Fitting a nanobody to a charged helix and loop

How does a binder grip a surface where the greasy side chains are scattered among charged ones? This site on a DUF2513 domain-containing protein from Chloroflexota sets a helix bearing arginines, a glutamate and a phenylalanine beside an acidic loop. Covering those groups displaces water, so polar atoms need new partners while nonpolar ones need a close fit.

The target sequence: MKRYMALILEILRFTERQCGDEHMIQPPEIDGYTPRQVHYHVGLCGEAGYLHVQASSKRGEFFIQSLTWQGHEELDKHRNGARS

The starting nanobody: EVQLQASGGGFVQPGGSLRLSCAASGYTDGIALMGWFRQAPGKEREFVSAINMRDGSRTYYADSVKGRFTISRDNSKNTVYLQMNSLRAEDTATYYCAPSLISIIDFSASWYDYWGQGTQVTVSS

Predicted complex (target, then binder):
Amino acid sequence: MKRYMALILEILRFTERQCGDEHMIQPPEIDGYTPRQVHYHVGLCGEAGYLHVQASSKRGEFFIQSLTWQGHEELDKHRNGARS
Amino acid sequence: EVQLQASGGGFVQPGGSLRLSCAASGYTDGIALMGWFRQAPGKEREFVSAINMRDGSRTYYADSVKGRFTISRDNSKNTVYLQMNSLRAEDTATYYCAPSLISIIDFSASWYDYWGQGTQVTVSS
């Protein structure tokens, strides 16, 4: 399955917005990508150290817990460098 | 900073047509959706239409406007249009365009970050 950096970034942005207290967040439905693609990329985010992820293979469910320090740094690289 | 300029509003009779434009300038990398929202006095801002900026053929409409409004974009990806046909009095509102960096299908206004100047659409009763 192909890696899409745009999808990685959308998953990280979603997590930043949804990340509050210690809630387990379901992976989002992202327009233009299948649920299988999103699931694969959540896994890649975990492997890259961008997200804390909890998986349940028994039910096929994956939960996003939070951004890591590295995940925040990756988002910061892709923010607008100009002053808002 | 992204700047959005909505234009093309005006006064029109019921059954008439208007074409709104939304020009985005500044830093536009990472815009995933462009959305049109509208707000009538005393009401919450409501979703009207959205277009996926990666694939301009993927378009979405609120049920209240489906079949009457058409969203599109130019090839530069910096301007989005809303063609409004068969206008009704209930379409009277200030229309806003706004970007989202996340292509979330529920189209809630909470996913859209920057709200530019709106353009007034008034359909005479």

Numbering is sequential along each chain, not an antibody scheme. All structures and binding outcomes here are computer predictions rather than measurements. Each step is compared with the parent, the best design so far.

What does W111T do in the nanobody's CDR3 loop? It is predicted to weaken binding. The tryptophan lies against target F14, R17 and Q18, and threonine is probably too small to cover that patch. The variant cannot be placed reliably.

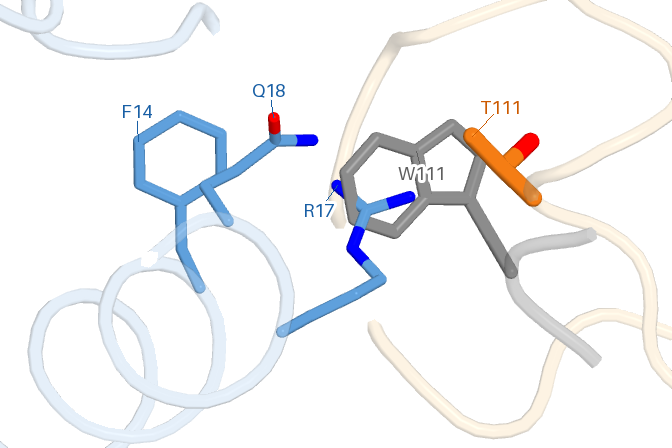
W111T beside target F14, R17 and Q18, with the old side chain gray, the new one orange and target residues blue. These views use one predicted model apiece and draw its polar contacts as dashes; the text counts only contacts that most of the models share.

What about W111E? Predicted binding is again weaker, with no dependable placement. Glutamate could in principle pair with target R17, but that apparently cannot make up for the missing rings.

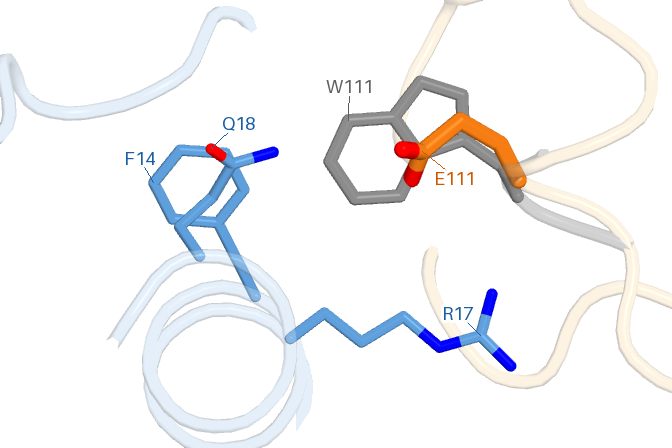
W111E overlaid on the parent's pose, with target F14, R17 and Q18.

How does A32N/R54P/R58S, spanning CDR1 and CDR2, fare? It is predicted to destabilize the complex. Binder A32 only grazes target E10, but R54 forms a salt bridge with E10, and R58 forms one with target D31. Losing both arginines beside these acids is a plausible cause, though the swaps are not separated and the pose is uncertain.

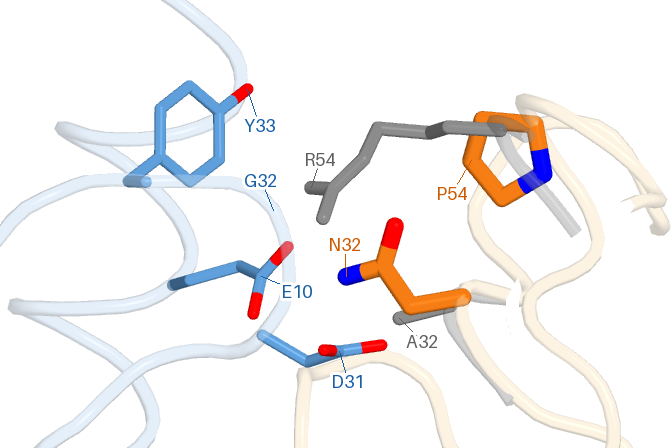
R54P and A32N overlaid on the parent's pose, with target E10, D31, G32 and Y33.

What happens with I105L in CDR3? The modelled interface improves. Leucine keeps isoleucine's contact with target E29 and D31 and adds a backbone-to-backbone hydrogen bond with E29. Moving the branch away from the main chain may let the loops settle together. Binder R54 loses some contact with target D31 and Y33 and nears the like-charged R13, yet this becomes the parent.

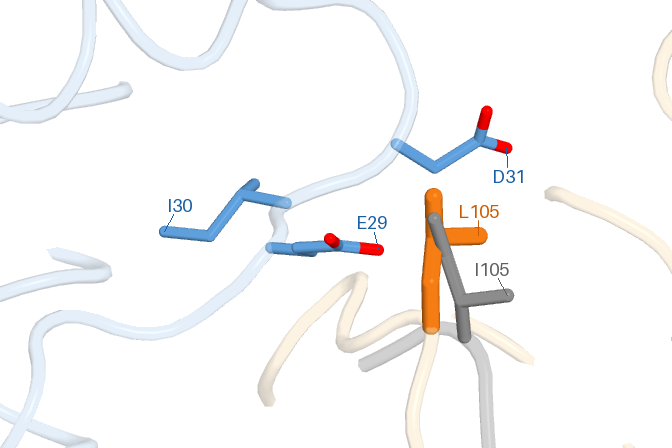
I105L with target E29, I30 and D31.

And S103P, in the same loop? Predicted binding is essentially unchanged, and the parent stays. Proline gives up serine's hydrogen bonds to target E10 but nestles against E10 and I30, keeping the backbone bond with D31. The gains and losses seem to cancel.

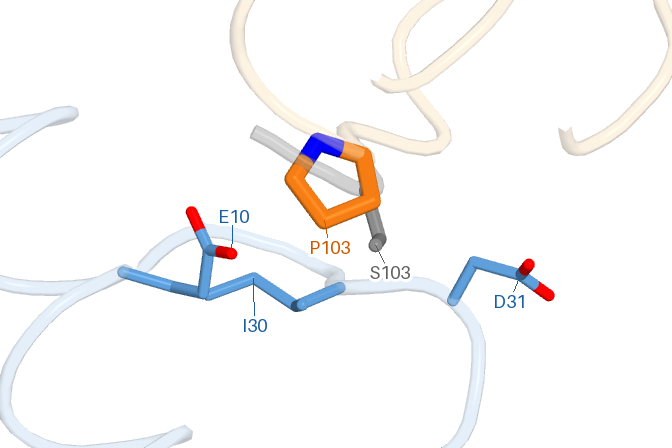
S103P with target E10, I30 and D31.

Does D113E, late in CDR3, make a difference? The modelled interface holds about level, so aspartate stays. Both acids form a salt bridge with target R17, whose flexible side chain can presumably accommodate either length.

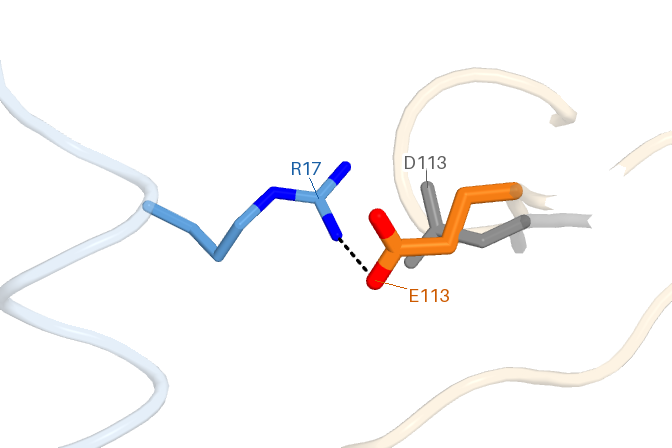
D113E with target R17.

What follows from D29P/R58G/Y112D? Predicted binding is much weaker, and no clear pose emerges. Binder D29 and Y112 only brush the target, whereas R58 pairs with target D31. That salt bridge is the obvious loss, although proline and glycine could also reshape their loops.

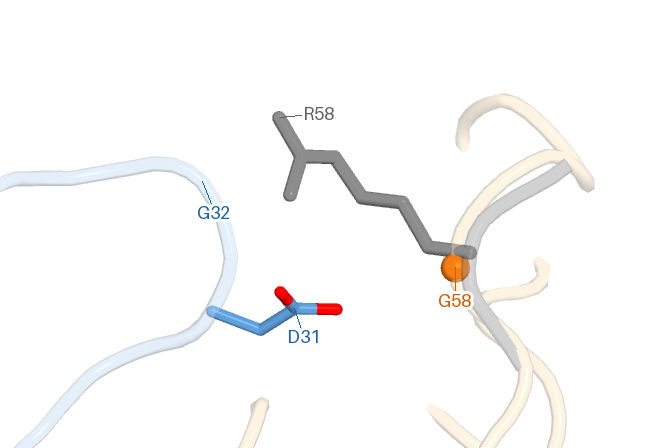
R58G overlaid on the parent's pose, with target D31 and G32.

How about D113Y? The swap is predicted to weaken binding. Tyrosine rests against target R17, but the salt bridge is gone. Together with the glutamate result, this suggests that negative charge is what counts here.

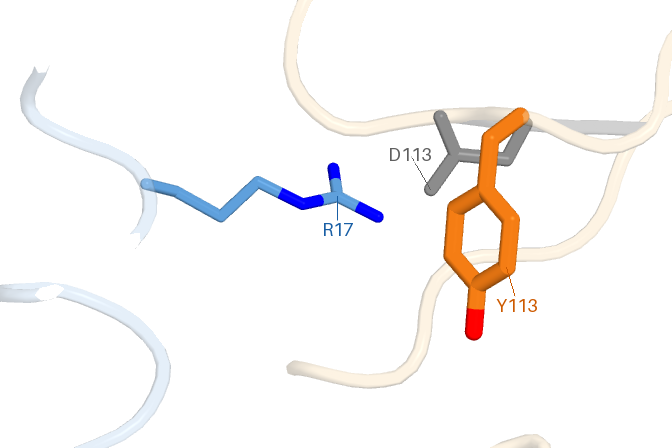
D113Y with target R17.

Where does Y27N/L101I/L105Q lead? The modelled interface deteriorates sharply, leaving the pose unresolved. In the parent, Y27 in CDR1 leans on target N80, L101 in CDR3 skims R13, and L105 lies along E29 and D31. Turning an aromatic and a leucine into polar amides may cost packing, but no single swap can be blamed.

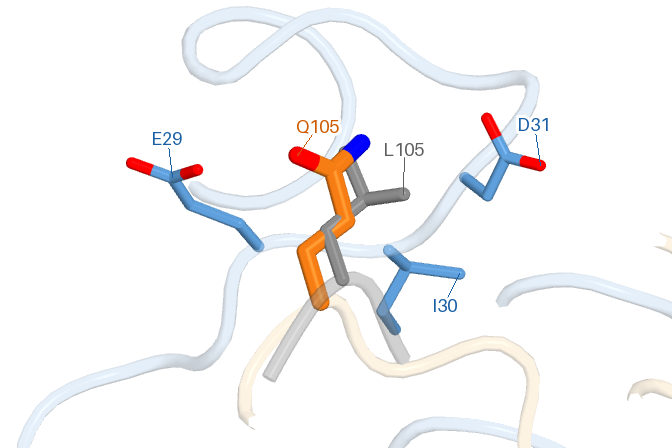
L105Q with target E29, I30 and D31.

What does I102L/L105R/W111Y do to CDR3? It is predicted to destabilize the complex. The parent's I102 contacts target R13 and F14, so these swaps alter packing on both helix and loop. An arginine near target E29 and D31 looks complementary, but without a trustworthy pose there is no evidence that it pairs with them.

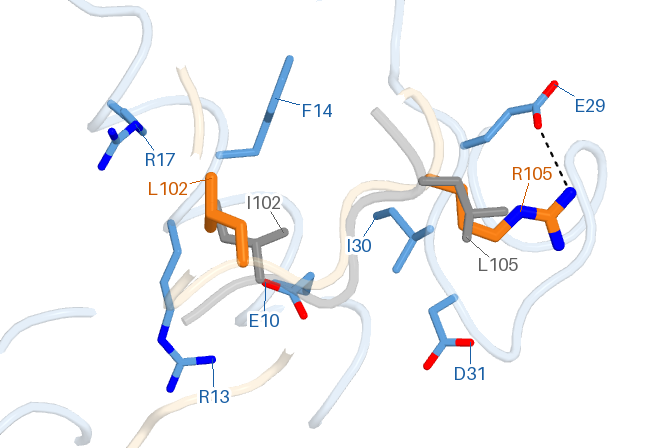
L105R and I102L with target E10, R13, F14, R17, E29, I30 and D31.

And I102F alone? Predicted binding is stronger, and the swap is carried forward. Where isoleucine touched target R13 and F14, the ring lies against R13 and R17, and binder L101 gains a backbone hydrogen bond to R13. Aromatic faces suit arginine's flat, charged end, which may explain the gain. Binder R54 no longer crowds R13, although its salt bridge and the S103 side-chain bond to target E10 are lost.

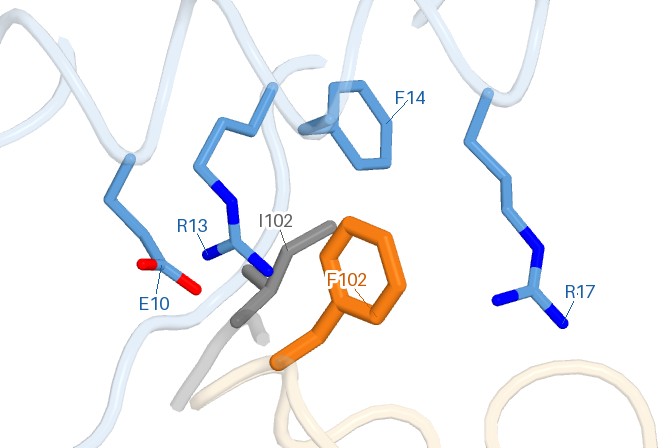
I102F with target E10, R13, F14 and R17.

What does W111Y do by itself? The modelled interface deteriorates. Tyrosine still meets target F14 and R17, and it hydrogen-bonds to Q18 instead of lying against it. Since threonine and glutamate also fell short, tryptophan's broad surface seems to be what matters.

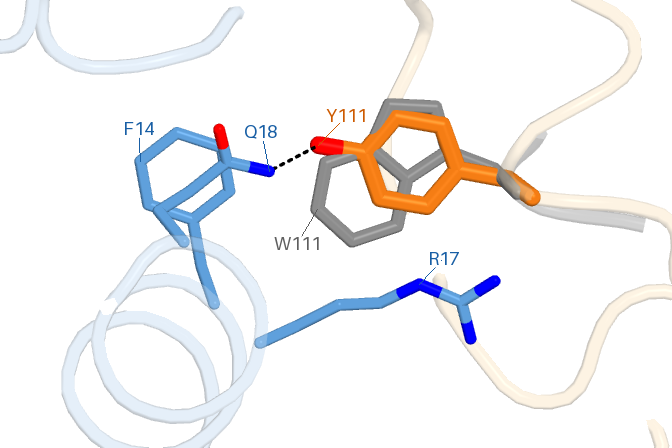
W111Y with target F14, R17 and Q18.

How does L33F in CDR1 turn out? It is predicted to weaken binding greatly. Leucine and phenylalanine both touch target D31, so the contacts do not explain the drop.

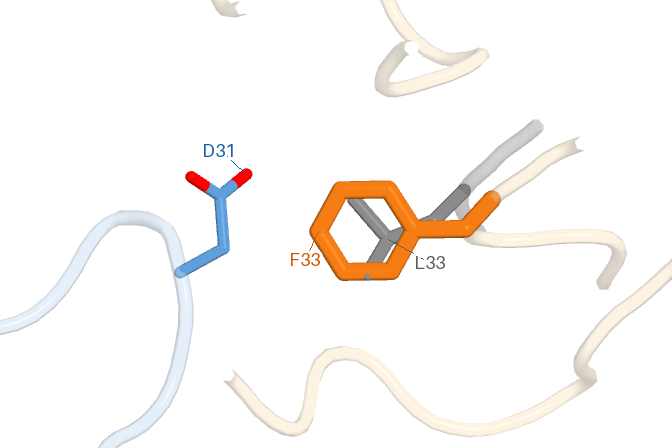
L33F with target D31.

What of L33T/I104V/L105R? Predicted binding falls steeply, and the placement is unreliable. In the parent, L33 touches target D31, I104 in CDR3 reaches F14, P28 and I30, and L105 runs along the acidic loop. Shrinking two nonpolar side chains and charging a third may loosen this fit, but their individual effects are unknown.

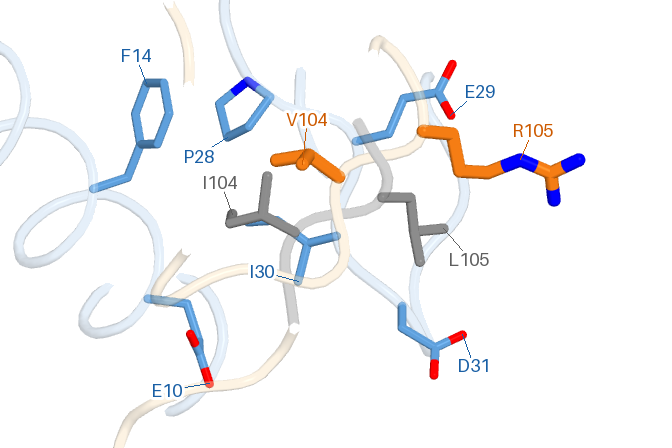
L105R and I104V with target E10, F14, P28, E29, I30 and D31.

What does R58L do in CDR2? It is predicted to destabilize the complex severely, with no settled pose. Arginine lies across target D31 and G32 and pairs with the aspartate. Leucine cannot answer that charge, and this lone swap strengthens the suspicion that losing R58 hurt the earlier combinations.

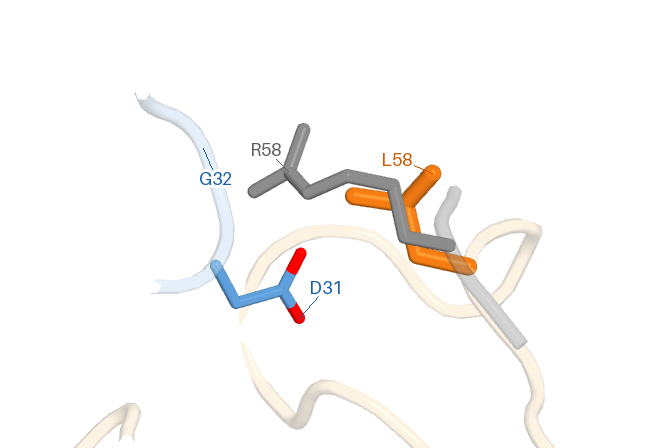
R58L with target D31 and G32.

And L105P? The modelled interface deteriorates badly, and the pose is in doubt. Proline has no backbone NH and restricts the chain, so it may disrupt leucine's main-chain bond with target E29 as well as its packing against I30 and D31.

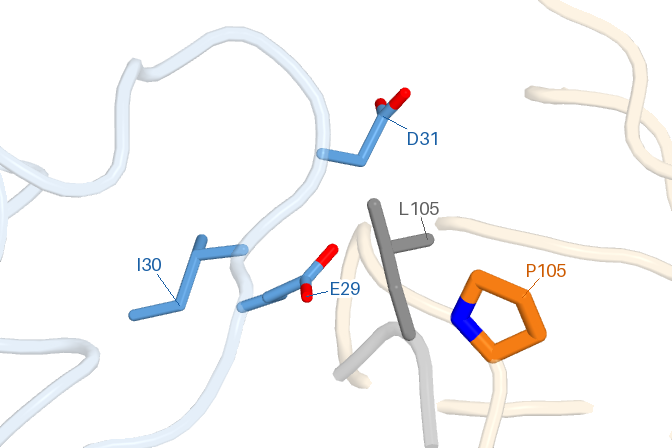
L105P overlaid on the parent's pose, with target E29, I30 and D31.

What comes of Y27F/L33R/I104V? The combination is predicted to strengthen binding and becomes the parent. The nanobody shifts: F27 meets target N80, where tyrosine had no lasting contact in the outgoing parent, while R33 lacks leucine's contact with D31. V104 keeps target F14 but releases P28 and I30. Binder T28 now hydrogen-bonds to target R79 and N80, and binder D29 forms a salt bridge with R13. This CDR1 foothold may outweigh the lost CDR3 contacts, though no one swap can take the credit.

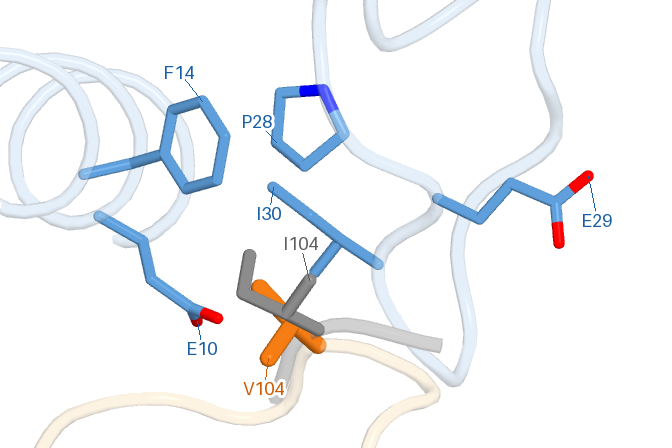
I104V with target E10, F14, P28, E29 and I30.

How does F102I/V104I/L105K compare? Predicted binding is weaker. I102 keeps target R13 but loses the ring's contact with F14 and R17, and I104 touches P28 instead of F14. Lysine preserves leucine's contacts without gaining a salt bridge. Reduced coverage of the helix is a likely contributor.

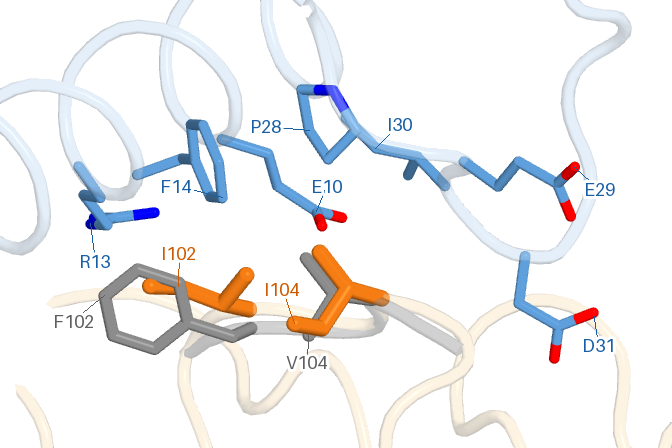
V104I and F102I with target E10, R13, F14, P28, E29, I30 and D31.

What about L101F/S103G/L105I? These swaps are predicted to weaken binding substantially. F101 loses leucine's contact with target R13, and G103 keeps its backbone bonds but has no hydroxyl for E10. I105 retains the bond to E29 and touches more of that loop. The links from binder T28 and D29 to target R79, N80 and R13 also vanish, suggesting that CDR3 changes can unseat CDR1.

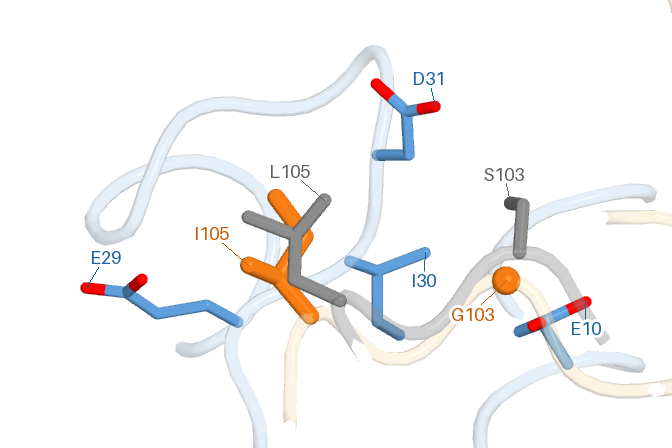
S103G and L105I with target E10, E29, I30 and D31.

The best design overall carries Y27F/L33R/I102F/I104V/I105L. Its predicted binding is much stronger than the starting nanobody's, and its interface is modelled with confidence.

Its sequence: EVQLQASGGGFVQPGGSLRLSCAASGFTDGIARMGWFRQAPGKEREFVSAINMRDGSRTYYADSVKGRFTISRDNSKNTVYLQMNSLRAEDTATYYCAPSLFSVLDFSASWYDYWGQGTQVTVSS

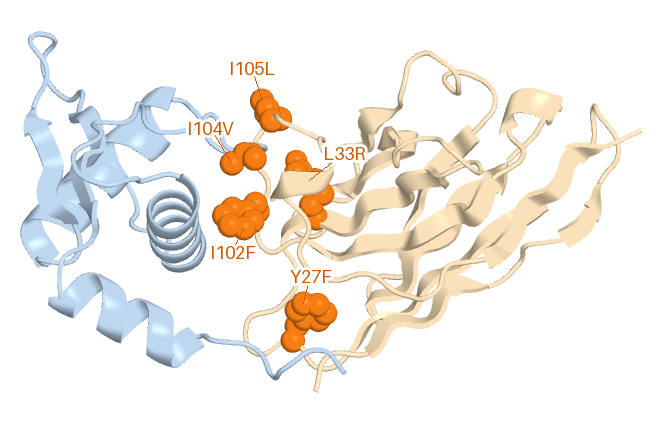
The final complex, with the target pale blue, the binder pale orange and side chains that differ from the start as orange spheres.

For this target, the predictions favor aromatic cover on the helix: phenylalanine at binder position 102 against target R13, F14 and R17, and tryptophan at 111 over F14 and Q18. They also favor matched charges, with arginine at 58 for target D31 and either acid at 113 for R17. Along the acidic loop, leucine is preferred at 105, and binder positions 103 and 105 make backbone bonds to target D31 and E29, while binder N52 and Y60 supply further hydrogen bonds to D31. In the best model, binder F27, T28 and D29 add a foothold around target N80, R79 and R13, and V104 touches F14.

The predictions argue against smaller side chains at binder position 111, removing the charge at 58 or 113, proline at 105 and phenylalanine at 33. Positive charge at 105 shows no benefit despite the nearby acids, though it appears only alongside other swaps.